How can a small helical binder hold a site that mixes greasy side chains, aromatic rings and charges of both signs? It must cover nonpolar surface without burying polar groups unpaired. The target here is an antitoxin SocA-like Panacea domain-containing protein.

Target sequence: MIPYQKEKIENAICFFAYEHMKKTRQPLYQTFLYKYLAFLDFEILKETGRPSLGLSYKAMEHGPVPMEIYGKLHEWKSPCFAYTEGQENKKTIQPKGKPNLDYFSQKEIKQMHRLIEIYAKNYIPARLISDASHQDIIAWRKTWNKCHNGMIDYSAEFNDNLLKKKEEELTYPEESYLIYRALGT

Starting minibinder: MDREATKEALRFMLQDPDFPKKYVEKAIEALEDGESIEEVFASLVLVIDFGDSESEFFREFARARLREIRA

Predicted complex (target, then binder):
Amino acid sequence: MIPYQKEKIENAICFFAYEHMKKTRQPLYQTFLYKYLAFLDFEILKETGRPSLGLSYKAMEHGPVPMEIYGKLHEWKSPCFAYTEGQENKKTIQPKGKPNLDYFSQKEIKQMHRLIEIYAKNYIPARLISDASHQDIIAWRKTWNKCHNGMIDYSAEFNDNLLKKKEEELTYPEESYLIYRALGT
Amino acid sequence: MDREATKEALRFMLQDPDFPKKYVEKAIEALEDGESIEEVFASLVLVIDFGDSESEFFREFARARLREIRA
Repeated sequence: MIPYQKEKIENAICFFAYEHMKKTRQPLYQTFLYKYLAFLDFEILKETGRPSLGLSYKAMEHGPVPMEIYGKLHEWKSPCFAYTEGQENKKTIQPKGKPNLDYFSQKEIKQMHRLIEIYAKNYIPARLISDASHQDIIAWRKTWNKCHNGMIDYSAEFNDNLLKKKEEELTYPEESYLIYRALGT
Repeated sequence: MDREATKEALRFMLQDPDFPKKYVEKAIEALEDGESIEEVFASLVLVIDFGDSESEFFREFARARLREIRA
């Protein structure tokens, strides 16, 4: 369990809502938020061997969906963000101020900004973002192909032989993931 | 490494943006409150990136922990 995980998640949501609004002048849709969170977790996992937020994902048709958040933001009382439901079931997220970035390393902060640079545009089709998650997140593809809507094991992002590798054969992210897995339970 | 040396190393890390400030501050507080060095570091390894870290301290700790886990 990541220490202060709830607070870290709340400030990540705040970051994406704040920066998305700043760049696009439009509020962040709930389904768009799911993509930001998934890309952050899996990209940091790939690079460092540990997920940034440690959310639990289902491999759904349009990409990984964080189960702690899915269908629960309407009742989530947070000092960091607000949920709004408008006309035609438009579900959006607003920041309640600036995010507290003290929960994040510079590498994580750079990744969150990179995701804003890539995806926070006035007009981007939802299909384009879904396709990107299918291409870029190996664990999603492996899980979806084995069992639609299955829970994603973070280990699926790495080589299938991970647990059998000798110490000298481990890449840095693989080594770090094994430590994370053993201590995070 | 003794508790005072460990706290000093963590204070150095507060100056480095590669480490998330909140977690380093909490680690120092935990040591001051009497928690074991091993427990504090086991928590930090969940949030600290060791690969490109300039801190030999954390690199050595991470590798030692992995060897113990796999032994």

All structures and outcomes are computed, so effects on binding are informed guesses rather than measurements. Each step changes the template, the best binder so far.

## Step 1

How would Lys22→Tyr/Arg63→Ser alter engagement with the target? It is predicted to strengthen it. In helix 2, Tyr22 keeps lysine's backbone hydrogen bond to target Asp102 and its packing on Asp102 and Tyr103, then adds Tyr4. Position 63, in helix 4, only grazes target Glu175 either way, so aromatic packing is the likelier cause. Both changes enter the template.

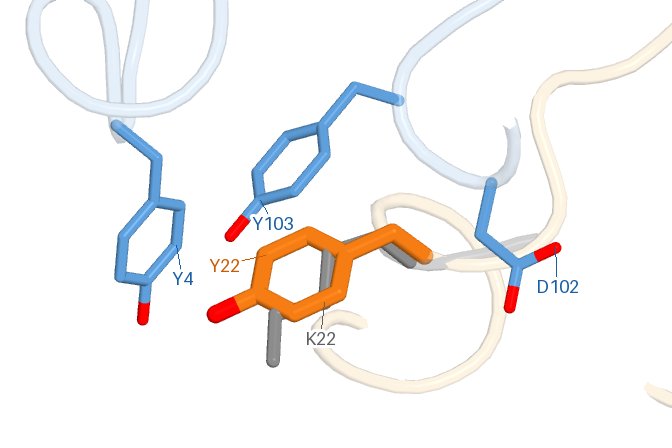
Lys22→Tyr beside target Tyr4, Asp102 and Tyr103, with the old side chain gray, the new orange and target residues blue. These views use one predicted model apiece and draw its polar contacts as dashes; the text goes by what most predictions agree on, which may be fewer bonds.

## Step 2

Does Asp49→Glu/Ser63→Ala/Arg67→Leu improve on the template? No, predicted binding declines sharply, and no reliable pose emerges. The binder's loop residue Asp49 had paired with target Lys107 and hydrogen-bonded to Tyr172, while Arg67 in helix 4 paired with target Glu167. Disturbing both salt bridges may explain the loss.

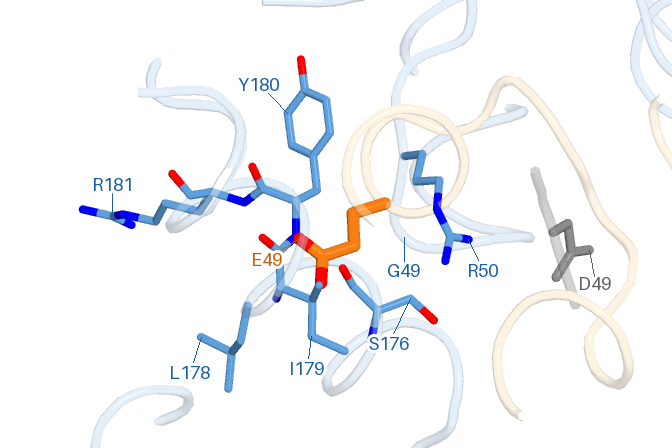
Asp49→Glu laid onto the template's pose, near target Arg50, Ser176 and Tyr180.

## Step 3

What is the verdict on Leu46→Met/Ile48→Tyr/Asp52→Asn? Detrimental, by prediction. In helix 3, Met46 reaches the target's first two residues but gives up Leu183. In the loop, Tyr48 loses a backbone hydrogen bond to target Arg50, and Asp49 loses its bridge to target Lys107. New contacts, including Asn52 against target Tyr172, apparently cannot compensate.

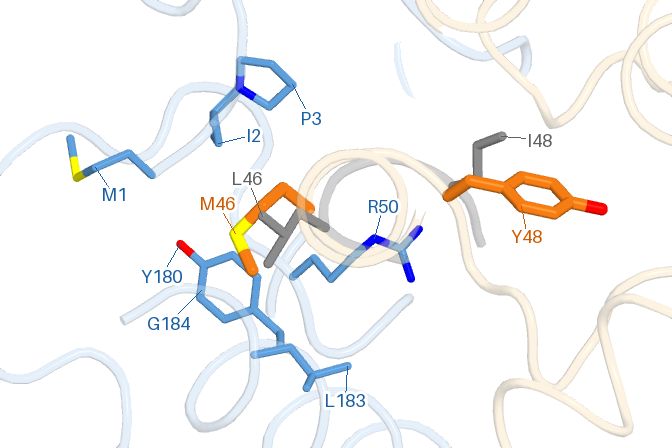
Leu46→Met and Ile48→Tyr near target Pro3, Arg50, Tyr180 and Leu183.

## Step 4

Does Lys26→Met/Leu66→Arg weaken or strengthen the association? It weakens it in the model. Met26 in helix 2 adds target Pro3 to its contact with Tyr4. Arg66 in helix 4 gains a salt bridge to target Glu175 but leaves Leu178, suggesting that charge is a poor substitute for nonpolar packing here.

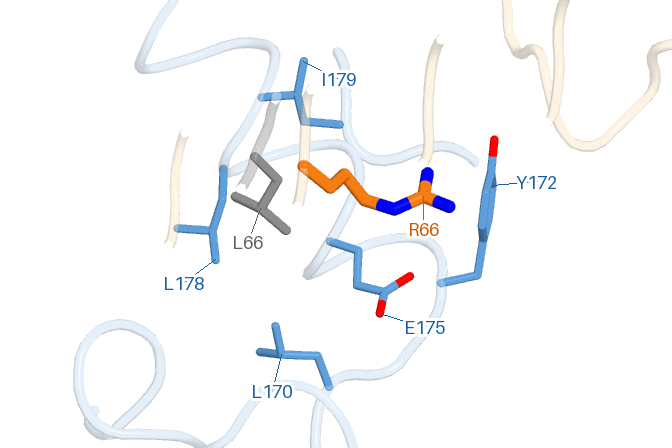
Leu66→Arg near target Glu175, Leu178 and Ile179.

## Step 5

Should we keep or toss Val47→Ala/Ser63→Tyr? Toss it: predicted binding worsens greatly, leaving the pose uncertain. Alanine trims a helix 3 side chain that rested on target Pro3, while tyrosine adds bulk near target Glu175. Either could be responsible.

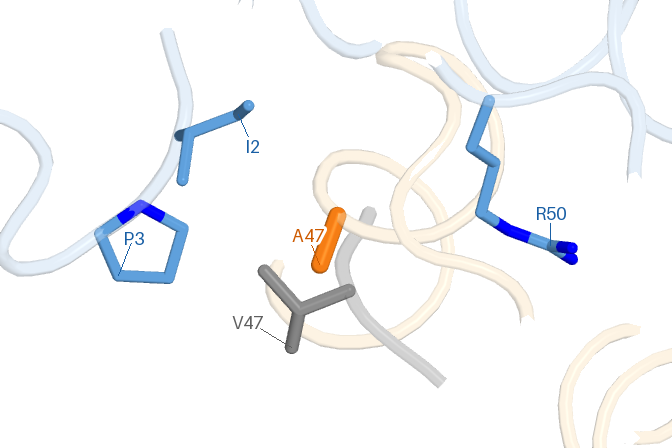
Val47→Ala laid onto the template's pose, near target Ile2, Pro3 and Arg50.

## Step 6

How would Pro17→Leu/Phe50→Met affect engagement? It is expected to weaken it severely, with no dependable placement. Both original loop residues made backbone hydrogen bonds, Pro17 to target Gln106 and Phe50 to target Tyr172. Their side chains may help shape the loops for those bonds.

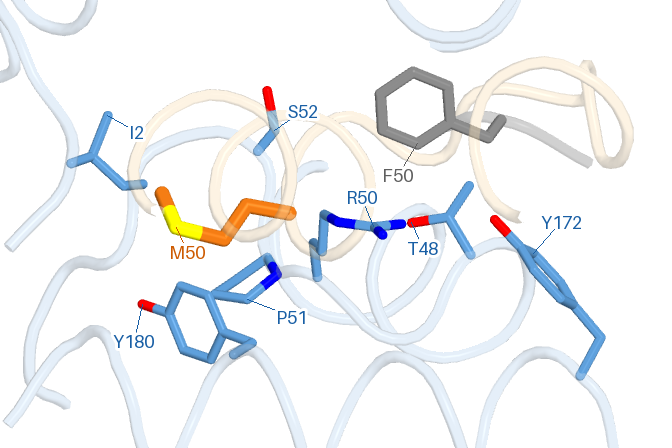
Phe50→Met laid onto the template's pose, near target Arg50, Tyr172 and Tyr180.

## Step 7

Is binding better with Pro17→Asn/Pro20→Tyr/Tyr23→Trp? No, it is predicted to be far poorer, again without a trustworthy pose. The binder's loop residue Pro20 lay against target Phe104 and Ser105. Tyr23 in helix 2 hydrogen-bonded to the backbone of target Pro3 and nestled among Tyr4, Lys8 and Tyr103. Larger rings may crowd this patch, and losing two prolines may loosen the loop.

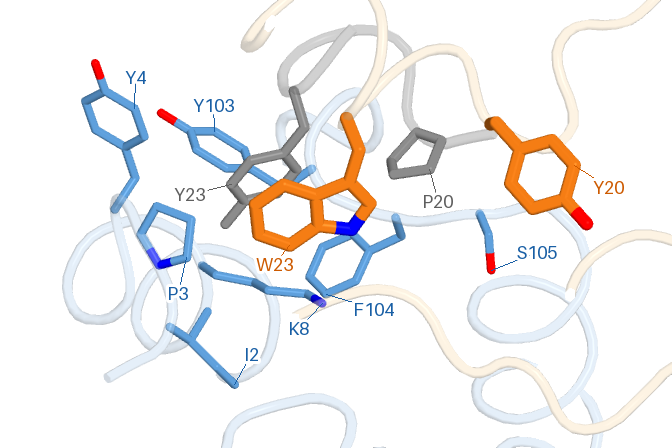
Tyr23→Trp and Pro20→Tyr laid onto the template's pose, near target Pro3, Tyr4, Tyr103 and Phe104.

## Step 8

What is the verdict on Val45→Leu/Ala62→Arg? Beneficial, the model suggests. Ala62 in helix 4 hardly reached target Ile179. Arginine packs against it and Tyr172, hydrogen-bonds to Tyr172 and Ser176, and forms a salt bridge with Glu175. Its long stem and charged tip seem suited to this mixed surface, though Leu45 in helix 3 may also help by shifting from target Ile179 to Leu183. Both join the template.

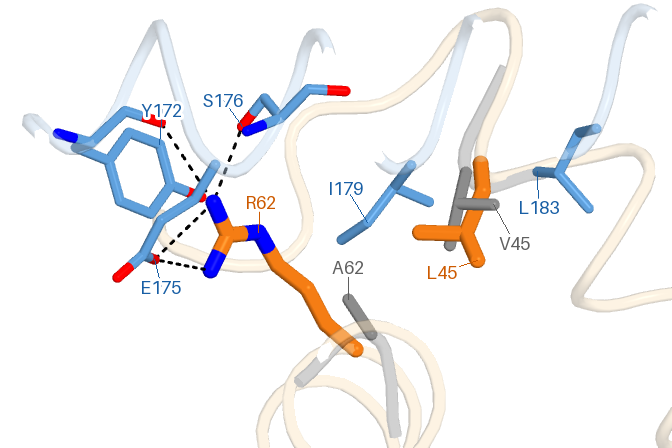
Ala62→Arg and Val45→Leu near target Tyr172, Glu175, Ser176, Ile179 and Leu183.

## Step 9

Does Tyr23→His/Asp49→Glu weaken or strengthen the association? The prediction is that it weakens it. The smaller His23 retains the hydrogen bond to target Pro3 but loses Tyr4 and Lys8. Glu49 forms a salt bridge with target Arg50, which Asp49 only brushed, yet the gain seems insufficient.

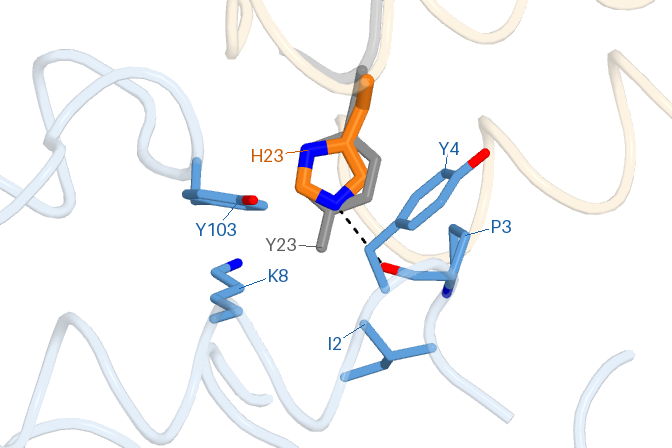
Tyr23→His near target Pro3, Tyr4, Lys8 and Tyr103.

## Step 10

Keep or toss Phe50→Leu/Arg62→His/Arg70→Met? Toss it: computed binding falls steeply, and no convincing pose remains. Histidine is probably too short to reproduce Arg62's polar network. Arg70 in helix 4 had hydrogen-bonded to the backbone of target Lys165, which a methionine side chain cannot do. Phe50 was scarcely touching the target.

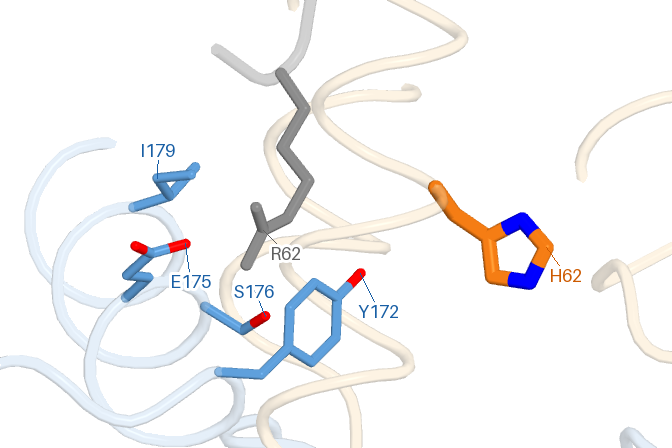
Arg62→His laid onto the template's pose, near target Tyr172, Glu175, Ser176 and Ile179.

## Step 11

How would Asp18→Gly/Ile48→Ala alter engagement? Predicted engagement stays about the same. Both loop residues were peripheral, Asp18 near target Ser105 and Gln106, and Ile48 near target Arg50. Ala48 gains a backbone hydrogen bond to Arg50, and the binder's Asp49 gains contacts too, without evident benefit. The template stands.

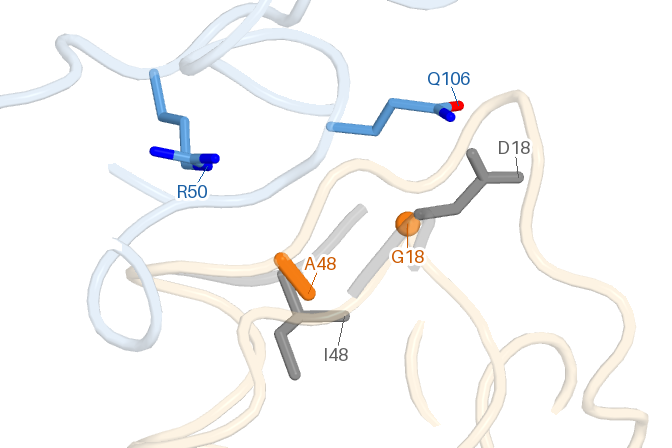
Ile48→Ala and Asp18→Gly near target Arg50 and Gln106.

## Step 12

Does Leu46→Lys/Arg62→Leu/Arg70→His bind better than the template? No, modelled binding drops substantially. Lys46 hydrogen-bonds to the backbone of target Met1 but loses Tyr180 and brings charge to a nonpolar patch. Leu62 retains only target Ile179, and His70 loses the hydrogen bond to target Lys165. All three plausibly cost something.

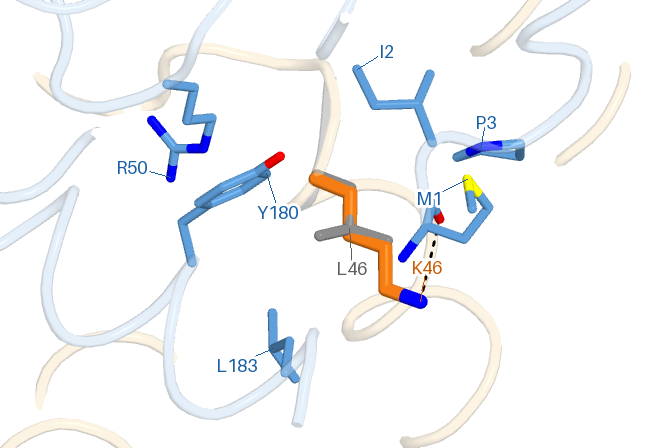
Leu46→Lys near target Met1, Pro3, Tyr180 and Leu183.

## Step 13

What is the verdict on Asp49→Ala/Leu66→Ile? Strongly detrimental, as computed. Ala49 touches target Thr48, replacing aspartate's faint contacts with Arg50, Lys107 and Tyr172. Ile66 meets target Glu175 and Ile179 just as leucine did, while the binder's Leu45 slips from target Leu183 to Ile179. These small shifts do not explain so large a loss.

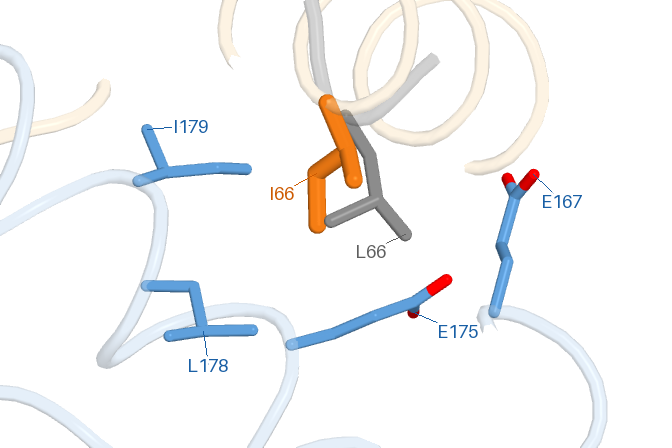
Leu66→Ile near target Glu175, Leu178 and Ile179.

## Step 14

Does Asp33→Ala/Leu66→Phe/Ile69→Val weaken or strengthen the association? It is predicted to strengthen it. Phe66 keeps target Glu175 and Ile179 and adds Glu167, Leu170 and Leu178. One helical turn along, Val69 trades target Ile179 for Leu178 while keeping Ala182. Position 33 in helix 2 makes no lasting contact. The broad ring is the likeliest contributor, though it is not tested alone. All three enter the template.

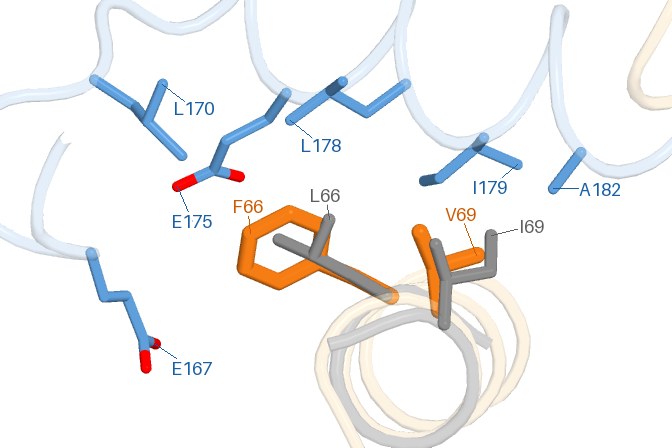
Leu66→Phe and Ile69→Val near target Glu167, Leu170, Leu178, Ile179 and Ala182.

## Step 15

On this template, do we keep or toss Tyr23→His/Asp49→Glu? Toss it: predicted binding worsens greatly. His23 again loses target Tyr4 and Lys8. This time Asp49 was hydrogen-bonded to target Tyr172, and Glu49 abandons that partner for Thr48 and Arg50, which may explain the heavier penalty.

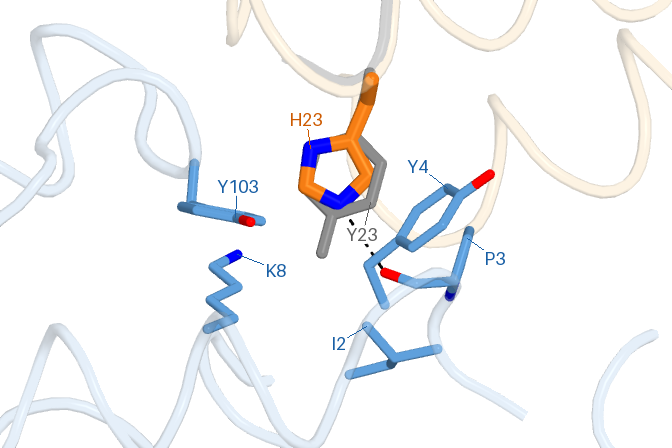
Tyr23→His near target Pro3, Tyr4, Lys8 and Tyr103.

## What the target wants

The best design comes from step 14 and is predicted to bind far better than the starting one, with a confidently modelled interface.

Final sequence: MDREATKEALRFMLQDPDFPKYYVEKAIEALEAGESIEEVFASLLLVIDFGDSESEFFREFRSARFREVRA

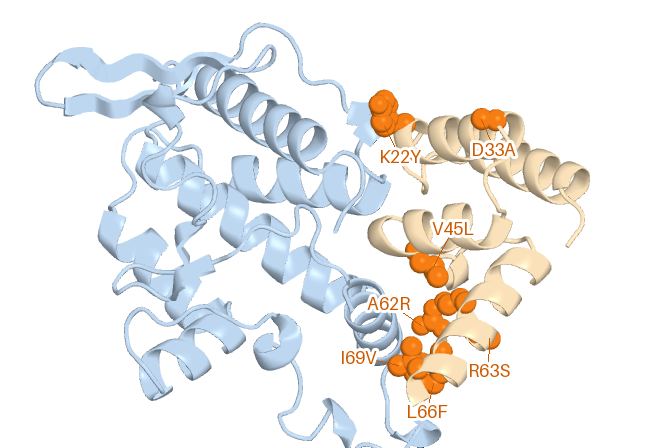
The final complex, with the target pale blue, the binder pale orange and changed side chains as orange spheres.

The predictions favor tyrosines at binder positions 22 and 23 against target Tyr4 and Tyr103, with Pro17 and Pro20 retained in the preceding loop. Nonpolar Leu45, Leu46 and Val47 cover target Pro3, Tyr180 and Leu183, and the short acid Asp49 meets target Tyr172. On helix 4, they favor arginine at 62 for target Tyr172, Glu175 and Ser176, a broad ring at 66 beside a small nonpolar residue at 69 over target Leu178, and arginine at 70 for the target's Lys165 backbone.

Because changes come in groups, individual preferences remain inferences. The predictions discourage charge at 46 or 66, shorter side chains at 62, and replacing Tyr23, Asp49 or Phe50. They also suggest avoiding a new salt bridge when it costs established packing.